Side-chain substitutions in a minibinder against a 2-oxoacid:ferredoxin oxidoreductase gamma subunit

The starting design was a helical minibinder of 73 residues, set against the gamma subunit of 2-oxoacid:ferredoxin oxidoreductase from an Oscillospiraceae bacterium. Every structure and binding effect described here was predicted by computation, not measured.

Target sequence: MAVNHQITIAGFGGQGIQFTGKFLIYAGMKAGYEVSCIPSYGPEMRGGTSACFVVVSDDKIGSPIFSDPSILIAMNGPSFDKYEMTTASGGYTFVDSSLVERKSTREDVTTVYVPATRVAKENGISSLANMVMVGKILKETGIFTYELMEEVMPKLVSAKRPQMIETNLKAIRLGMEL

Starting design: GDKEIEKLLKELSKIEDVQEQYFKVKEFIKGKSKEEIEEIIEKMFDKIPKFFPDPDRNANLSFVLQQILVEVQ

Predicted starting complex, target first:
Amino acid sequence: MAVNHQITIAGFGGQGIQFTGKFLIYAGMKAGYEVSCIPSYGPEMRGGTSACFVVVSDDKIGSPIFSDPSILIAMNGPSFDKYEMTTASGGYTFVDSSLVERKSTREDVTTVYVPATRVAKENGISSLANMVMVGKILKETGIFTYELMEEVMPKLVSAKRPQMIETNLKAIRLGMEL
Amino acid sequence: GDKEIEKLLKELSKIEDVQEQYFKVKEFIKGKSKEEIEEIIEKMFDKIPKFFPDPDRNANLSFVLQQILVEVQ
Repeated sequence: MAVNHQITIAGFGGQGIQFTGKFLIYAGMKAGYEVSCIPSYGPEMRGGTSACFVVVSDDKIGSPIFSDPSILIAMNGPSFDKYEMTTASGGYTFVDSSLVERKSTREDVTTVYVPATRVAKENGISSLANMVMVGKILKETGIFTYELMEEVMPKLVSAKRPQMIETNLKAIRLGMEL
Repeated sequence: GDKEIEKLLKELSKIEDVQEQYFKVKEFIKGKSKEEIEEIIEKMFDKIPKFFPDPDRNANLSFVLQQILVEVQ
């Protein structure tokens, strides 16, 4: 059937929100999809909410704007509070359970609690909780393959720094194993 | 110049929290052009080993810088 992923990624500045959005865009393009990304940098950058709104579709994107994501990625409590109720019925909400203790009351959404920050910290890669989250998303939704992640990472991270490429890919693998 | 970048890296080496490091770099680059920011960050990458000998701290600051490069595109 048709592919149409509407993805809200939300968190604090420094949690890799825009990097994750761009990574998903590059993955979508490499897979042959139509893509769009609308970043939100609002006044919440320091200590507030940053967001990126991503569409990945096998058909033309009429409007890049949506209010009911099929996938929500909430990297912290304020983002979960702000966006939890926006997830479309039948969709997914991924939330970093290292930072958020509250459980969703949504019975019509698959809510996945991912200890992304804790796992990143335990593995010495505390700045890559976002990529641990991506790994779990691949595992739960099948949106993209791991092999596609390998193809795309060099587009975002300089080939001059290959250890950064491998470390991002390791973070994805860690998330896939959760 | 290089002197200001080394001063920044020395200050960053005293900060444990990667999110605090992120905002410190964002403050330093505020108001600069995309090209200036890219040049500053590339110089920071070159100098990180001097100020961040611990491999985990080296890697984590490197990823903070990579996030910022993506944001300025």

The binder's fourth helix made most of the contacts. Its Asn60 hydrogen-bonded to the target's Gly124–Ser127 loop, Phe63 lay against target Leu128, Met164 and Thr167, and Gln66 and Gln67 bonded to target backbone. From the second helix, Gln19, Tyr22 and Phe23 met the target's glycine-rich loop around Gly13. From the third, Glu42 and Phe45 reached target Lys160 and Arg161, respectively. Each trial was made on the running best and compared with it.

1. Ser62Ile, in the fourth helix, reduced predicted binding. Serine had rested against target Met164, and isoleucine kept that contact while also reaching Arg161. Elsewhere, binder Asn60 gained a hydrogen bond to target Ser126, and binder Phe23 lost touch with target Met45. The added contacts brought no benefit, perhaps because a branched side chain was too bulky here.

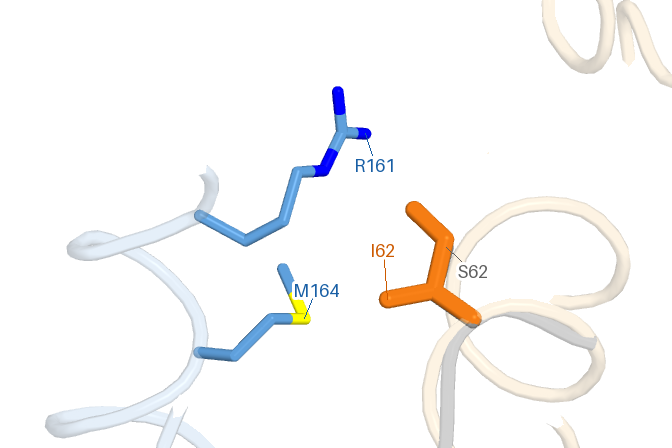
Ser62Ile beside target Arg161 and Met164, with the old side chain in gray, the new one in orange and target residues in blue. The close-ups each come from a single predicted structure, whose polar contacts are dashed; some don't hold up in repeat predictions, and the text doesn't count them.

2. With Phe45Ser, in the third helix, the modelled interaction got weaker. The ring had lain against target Arg161, which serine only grazed. Binder Gln67 and Gln73 also lost hydrogen bonds to target Gly14 and Lys22, although the backbone of Glu71 gained one to target Tyr41. Arginine offers a broad surface to an aromatic ring, and serine was probably too small to cover it.

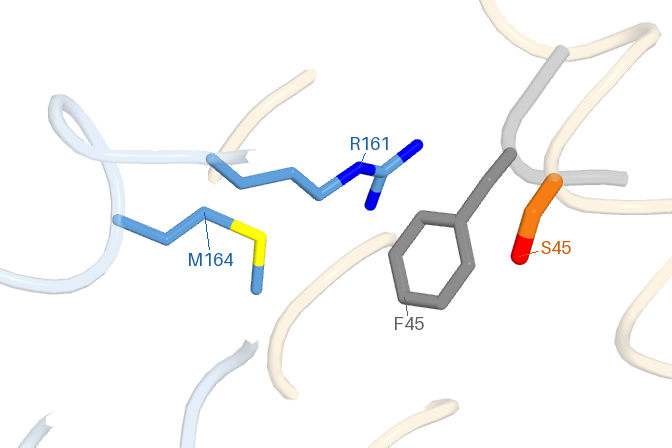
Phe45Ser with target Arg161 and Met164.

3. Gln66Met was predicted to impair binding severely. Glutamine had sat among target Phe19, Val157 and Met164 and hydrogen-bonded to the backbone of Leu156. The variant could not be placed reliably on the target. Methionine might seem suited to such hydrophobic neighbours, but it lacks the amide that can satisfy nearby backbone groups.

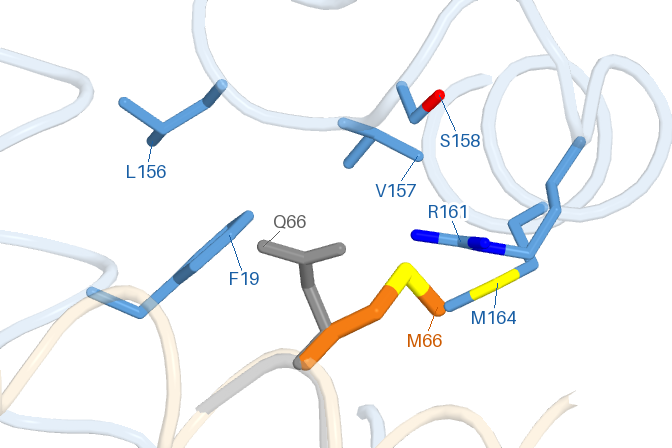
Gln66Met, overlaid on the earlier design's pose, with target Phe19, Leu156, Val157 and Met164.

4. Phe45Tyr and Ala59Ile together were expected to enhance affinity, and the variant became the running best. Tyrosine preserved the aromatic contact with target Arg161. In the fourth helix, Ala59 had made no consistent contact, whereas isoleucine reached target Gln163, Met164 and Thr167. Binder Phe63 also met target Asn168, and the backbone of Glu71 bonded to target Tyr41. Fuller coverage of the Met164 helix is a plausible cause, but neither substitution was tested alone.

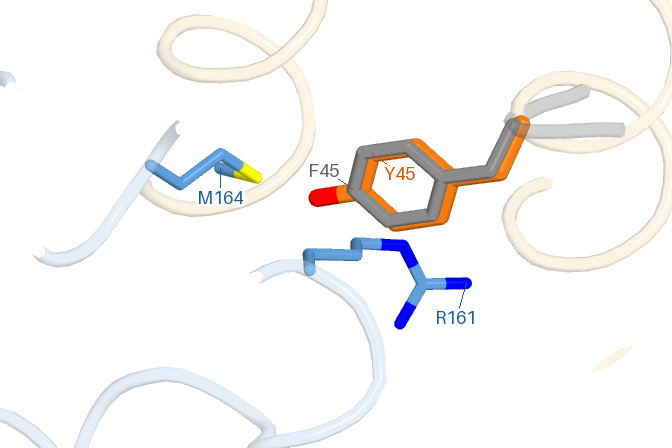
Phe45Tyr with target Arg161 and Met164.

5. Tyr45Arg with Ile59Leu made the modelled interaction much weaker. No dependable pose emerged to compare with the contacts of Tyr45 on target Arg161 and of Ile59 on the Met164 helix. Arginine would bring positive charge to an already positive patch, while leucine branches differently from isoleucine. Either could have been responsible.

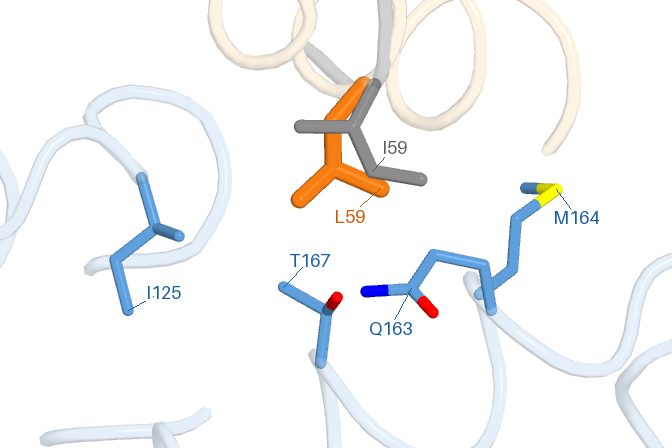
Ile59Leu, overlaid on the earlier design's pose, with target Ile125, Gln163, Met164 and Thr167.

6. After Tyr22Thr and Tyr45Asp, predicted binding was greatly reduced. Tyr22 had covered target Gly13 and Gly14, but threonine reached only Gly14. Asp45 replaced the ring's contact with a salt bridge to target Arg161. Binder Gln19 and Phe23 lost their hold on target Gly13, and Ile59 left target Thr167. New interactions, including a bond from binder Lys26 to the target's Gly13 backbone, evidently did not compensate. The loss of aromatic surface at either position may have mattered.

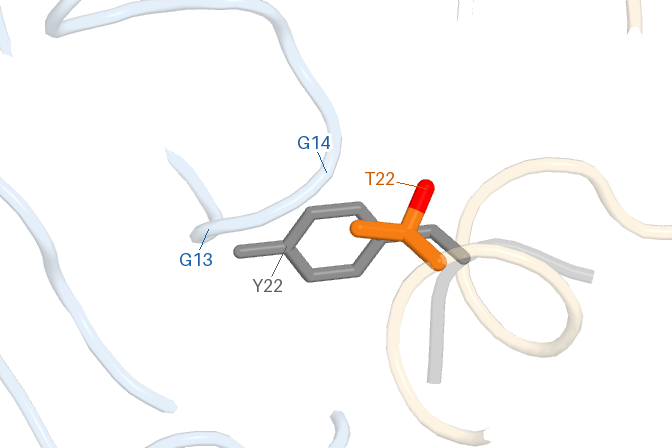
Tyr22Thr with target Gly13 and Gly14.

7. Ser62Asp was expected to reduce affinity sharply. Serine had touched target Met164, whereas the aspartate variant had no trustworthy placement. Despite the nearby target Arg161, a carboxylate may have been too large, or too costly to strip of water, against methionine.

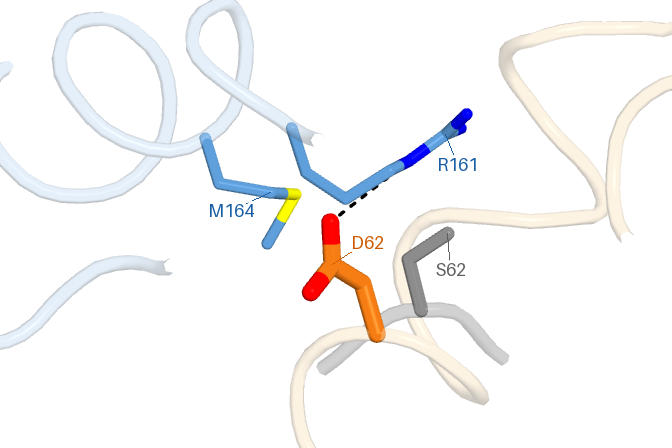
Ser62Asp with target Arg161 and Met164.

8. Gln73Trp, at the binder's C-terminus, was far inferior by the score. In the running best, glutamine only brushed target Lys22, and tryptophan made similarly marginal contact with Lys22 and Leu156. These contacts did not explain so large a loss.

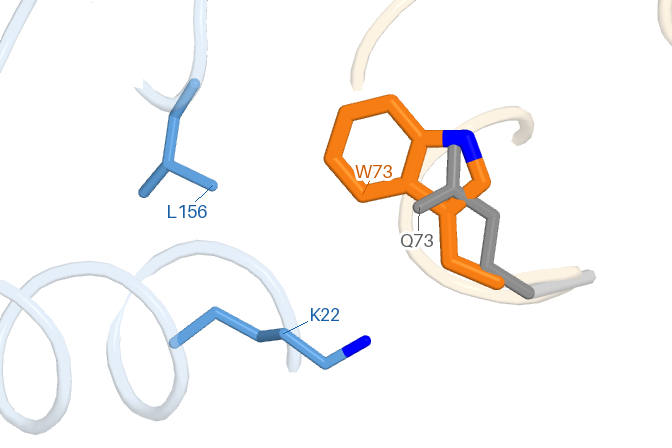
Gln73Trp with target Lys22 and Leu156.

9. Gln66Met, now on the design carrying Tyr45 and Ile59, was again predicted to impair binding severely. The glutamine had lain against target Phe19 and Met164, and the variant yielded no reliable pose. Because Gln66 showed no hydrogen bond to target Leu156 in this background, that bond alone could not account for both results. The amide's general polarity or shape may have been what mattered.

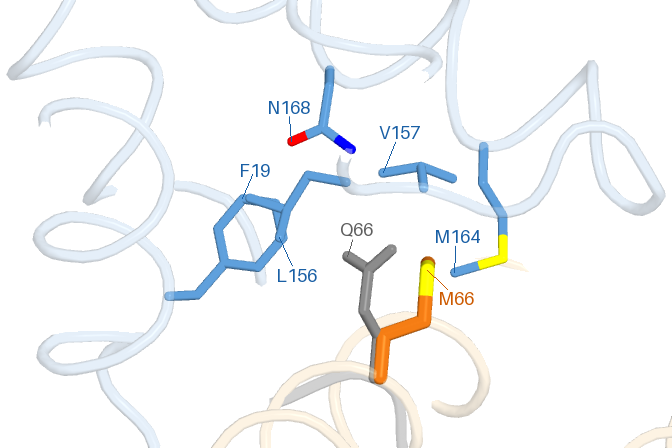
Gln66Met, overlaid on the earlier design's pose, with target Phe19, Leu156, Val157 and Met164.

10. Glu42Asp, in the third helix, improved predicted binding and was carried forward. In the running best, glutamate had formed a salt bridge with target Arg161. Aspartate instead paired with target Lys160 and lay against it. Since the charge was unchanged, the gain probably came from the position or lower flexibility of the shorter side chain.

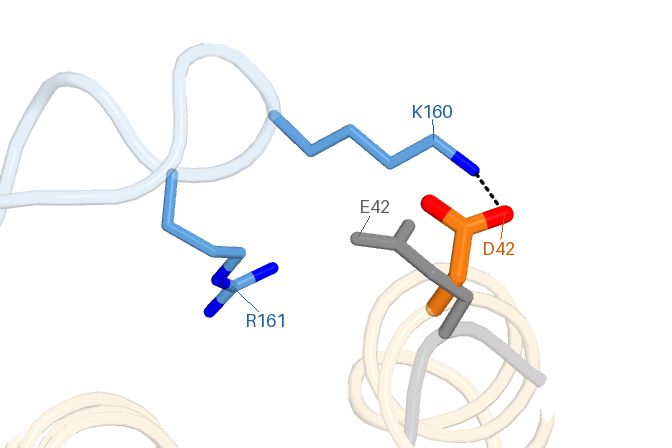
Glu42Asp with target Lys160 and Arg161.

11. With Ile59Thr and Gln67Leu, the modelled interaction became far weaker, and the binder's position was uncertain. Ile59 had covered target Gln163, Met164 and Thr167, while Gln67 had hydrogen-bonded to the backbone of target Gly14 and Gly16. Threonine offers less hydrophobic surface, and leucine's side chain cannot form hydrogen bonds, so both were plausible causes.

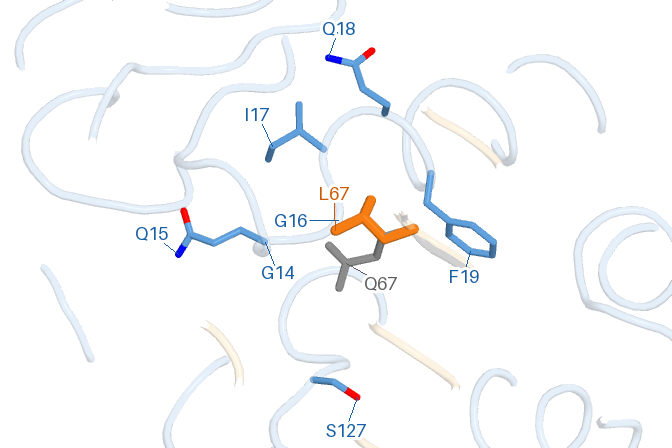
Gln67Leu, overlaid on the earlier design's pose, with target Gly14, Gly16, Phe19 and Ser127.

12. Tyr22His combined with Gln67Leu was expected to lower affinity greatly. Both original residues had met the target's glycine-rich loop, Tyr22 at Gly13 and Gly14, and Gln67 at Gly14 and Gly16. No convincing complex was obtained. The recurrence of Leu67 suggested that this exposed backbone needed a polar partner, although the smaller ring of histidine could also have contributed.

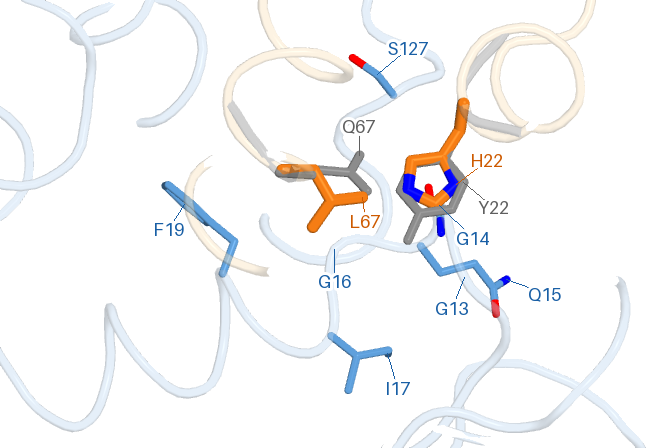
Gln67Leu and Tyr22His, overlaid on the earlier design's pose, with target Gly13, Gly14, Gly16 and Ser127.

13. Asp46Asn and Ile48Phe, both in the third helix, strongly reduced predicted binding. Asp46 had formed a salt bridge with target Lys160, while Ile48 had scarcely reached target Arg161. The variant's pose was unresolved. Asparagine removed the charge needed for that bridge, and phenylalanine may have crowded its surroundings, but the two effects could not be separated.

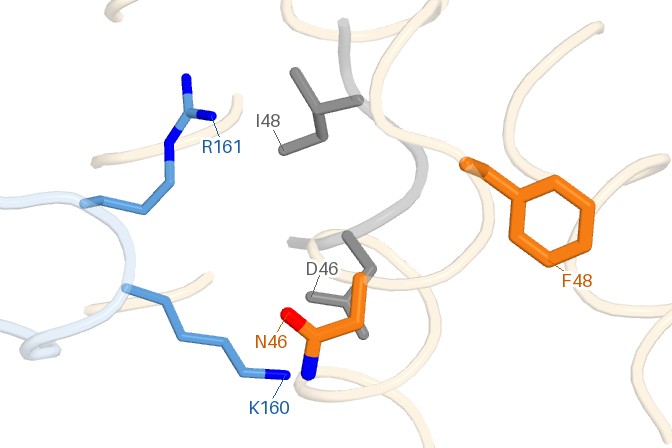
Asp46Asn and Ile48Phe, overlaid on the earlier design's pose, with target Lys160 and Arg161.

14. Ser62Met was predicted to impair binding. By this stage, serine hydrogen-bonded to target Arg161 as well as touching Met164, and methionine kept only the latter contact. Binder Asp42 also lost its salt bridge to target Lys160, and Tyr45 left target Ser158. Together with the isoleucine and aspartate variants, this suggested that the site preferred a small, uncharged side chain.

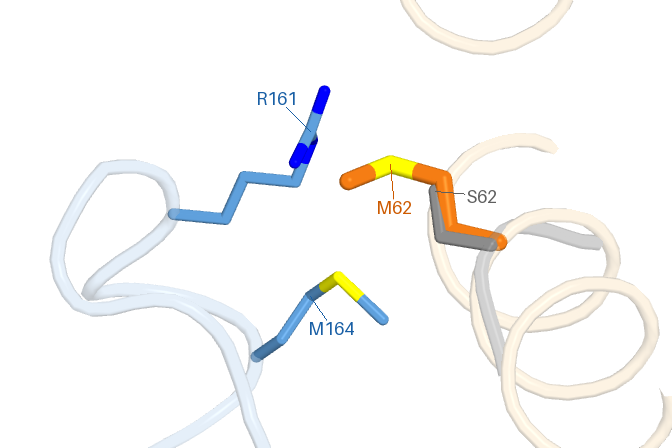
Ser62Met with target Arg161 and Met164.

15. With Phe63His, in the fourth helix, the modelled interaction got stronger, and the substitution was retained. Phenylalanine had lain against target Leu128, Met164 and Asn168. Histidine kept the Leu128 and Met164 contacts and hydrogen-bonded to target Thr167. Binder Tyr45 reached target Met164, while Gln67 exchanged its bonds to the backbone of target Gly14 and Gly16 for one to that of Ser127. A ring able both to pack and to hydrogen-bond probably suited this partly polar site.

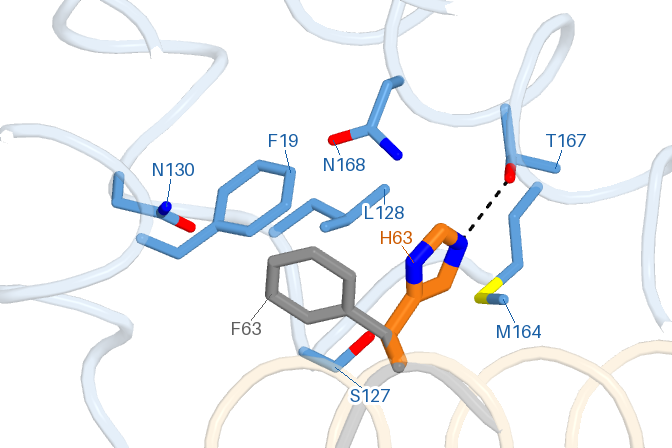
Phe63His with target Leu128, Met164, Thr167 and Asn168.

The best design overall carried Glu42Asp, Phe45Tyr, Ala59Ile and Phe63His. Its interface was modelled with confidence, and its predicted binding was greatly improved over the start.

Final design: GDKEIEKLLKELSKIEDVQEQYFKVKEFIKGKSKEEIEEIIDKMYDKIPKFFPDPDRNINLSHVLQQILVEVQ

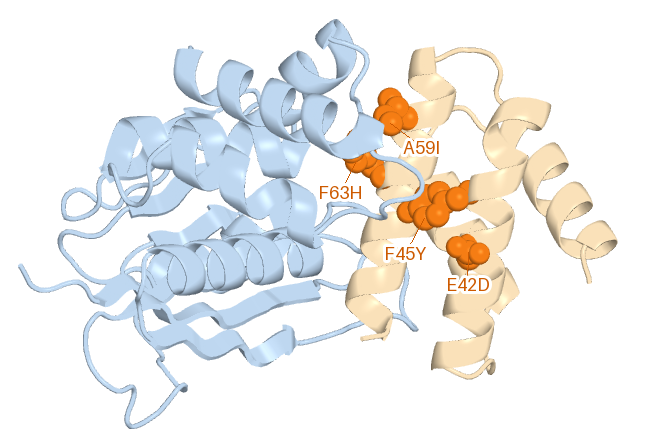
The final complex, with the target in pale blue, the binder in pale orange and the side chains that differ from the start as orange spheres.

For this target, the predictions favored a fourth helix that mixed packing with hydrogen bonding. Around target Met164 and Thr167, they favored a small serine at binder position 62, a polar ring at 63 and isoleucine at 59, although the last was never tested alone. Near target backbone, they favored glutamine at 66 and, on evidence from paired substitutions, at 67. Binder Asn60 also bonded to the target's Gly124–Ser127 loop, but was never varied.

At target Lys160 and Arg161, the predictions favored a short acidic side chain at binder position 42 and an aromatic ring at 45. Less certainly, they supported keeping Asp46, and keeping Tyr22 over the target's glycine-rich loop. They disfavored larger or charged residues at 62, hydrophobic replacements for Gln66 and Gln67, small or charged residues at 45, and tryptophan at the binder's C-terminus.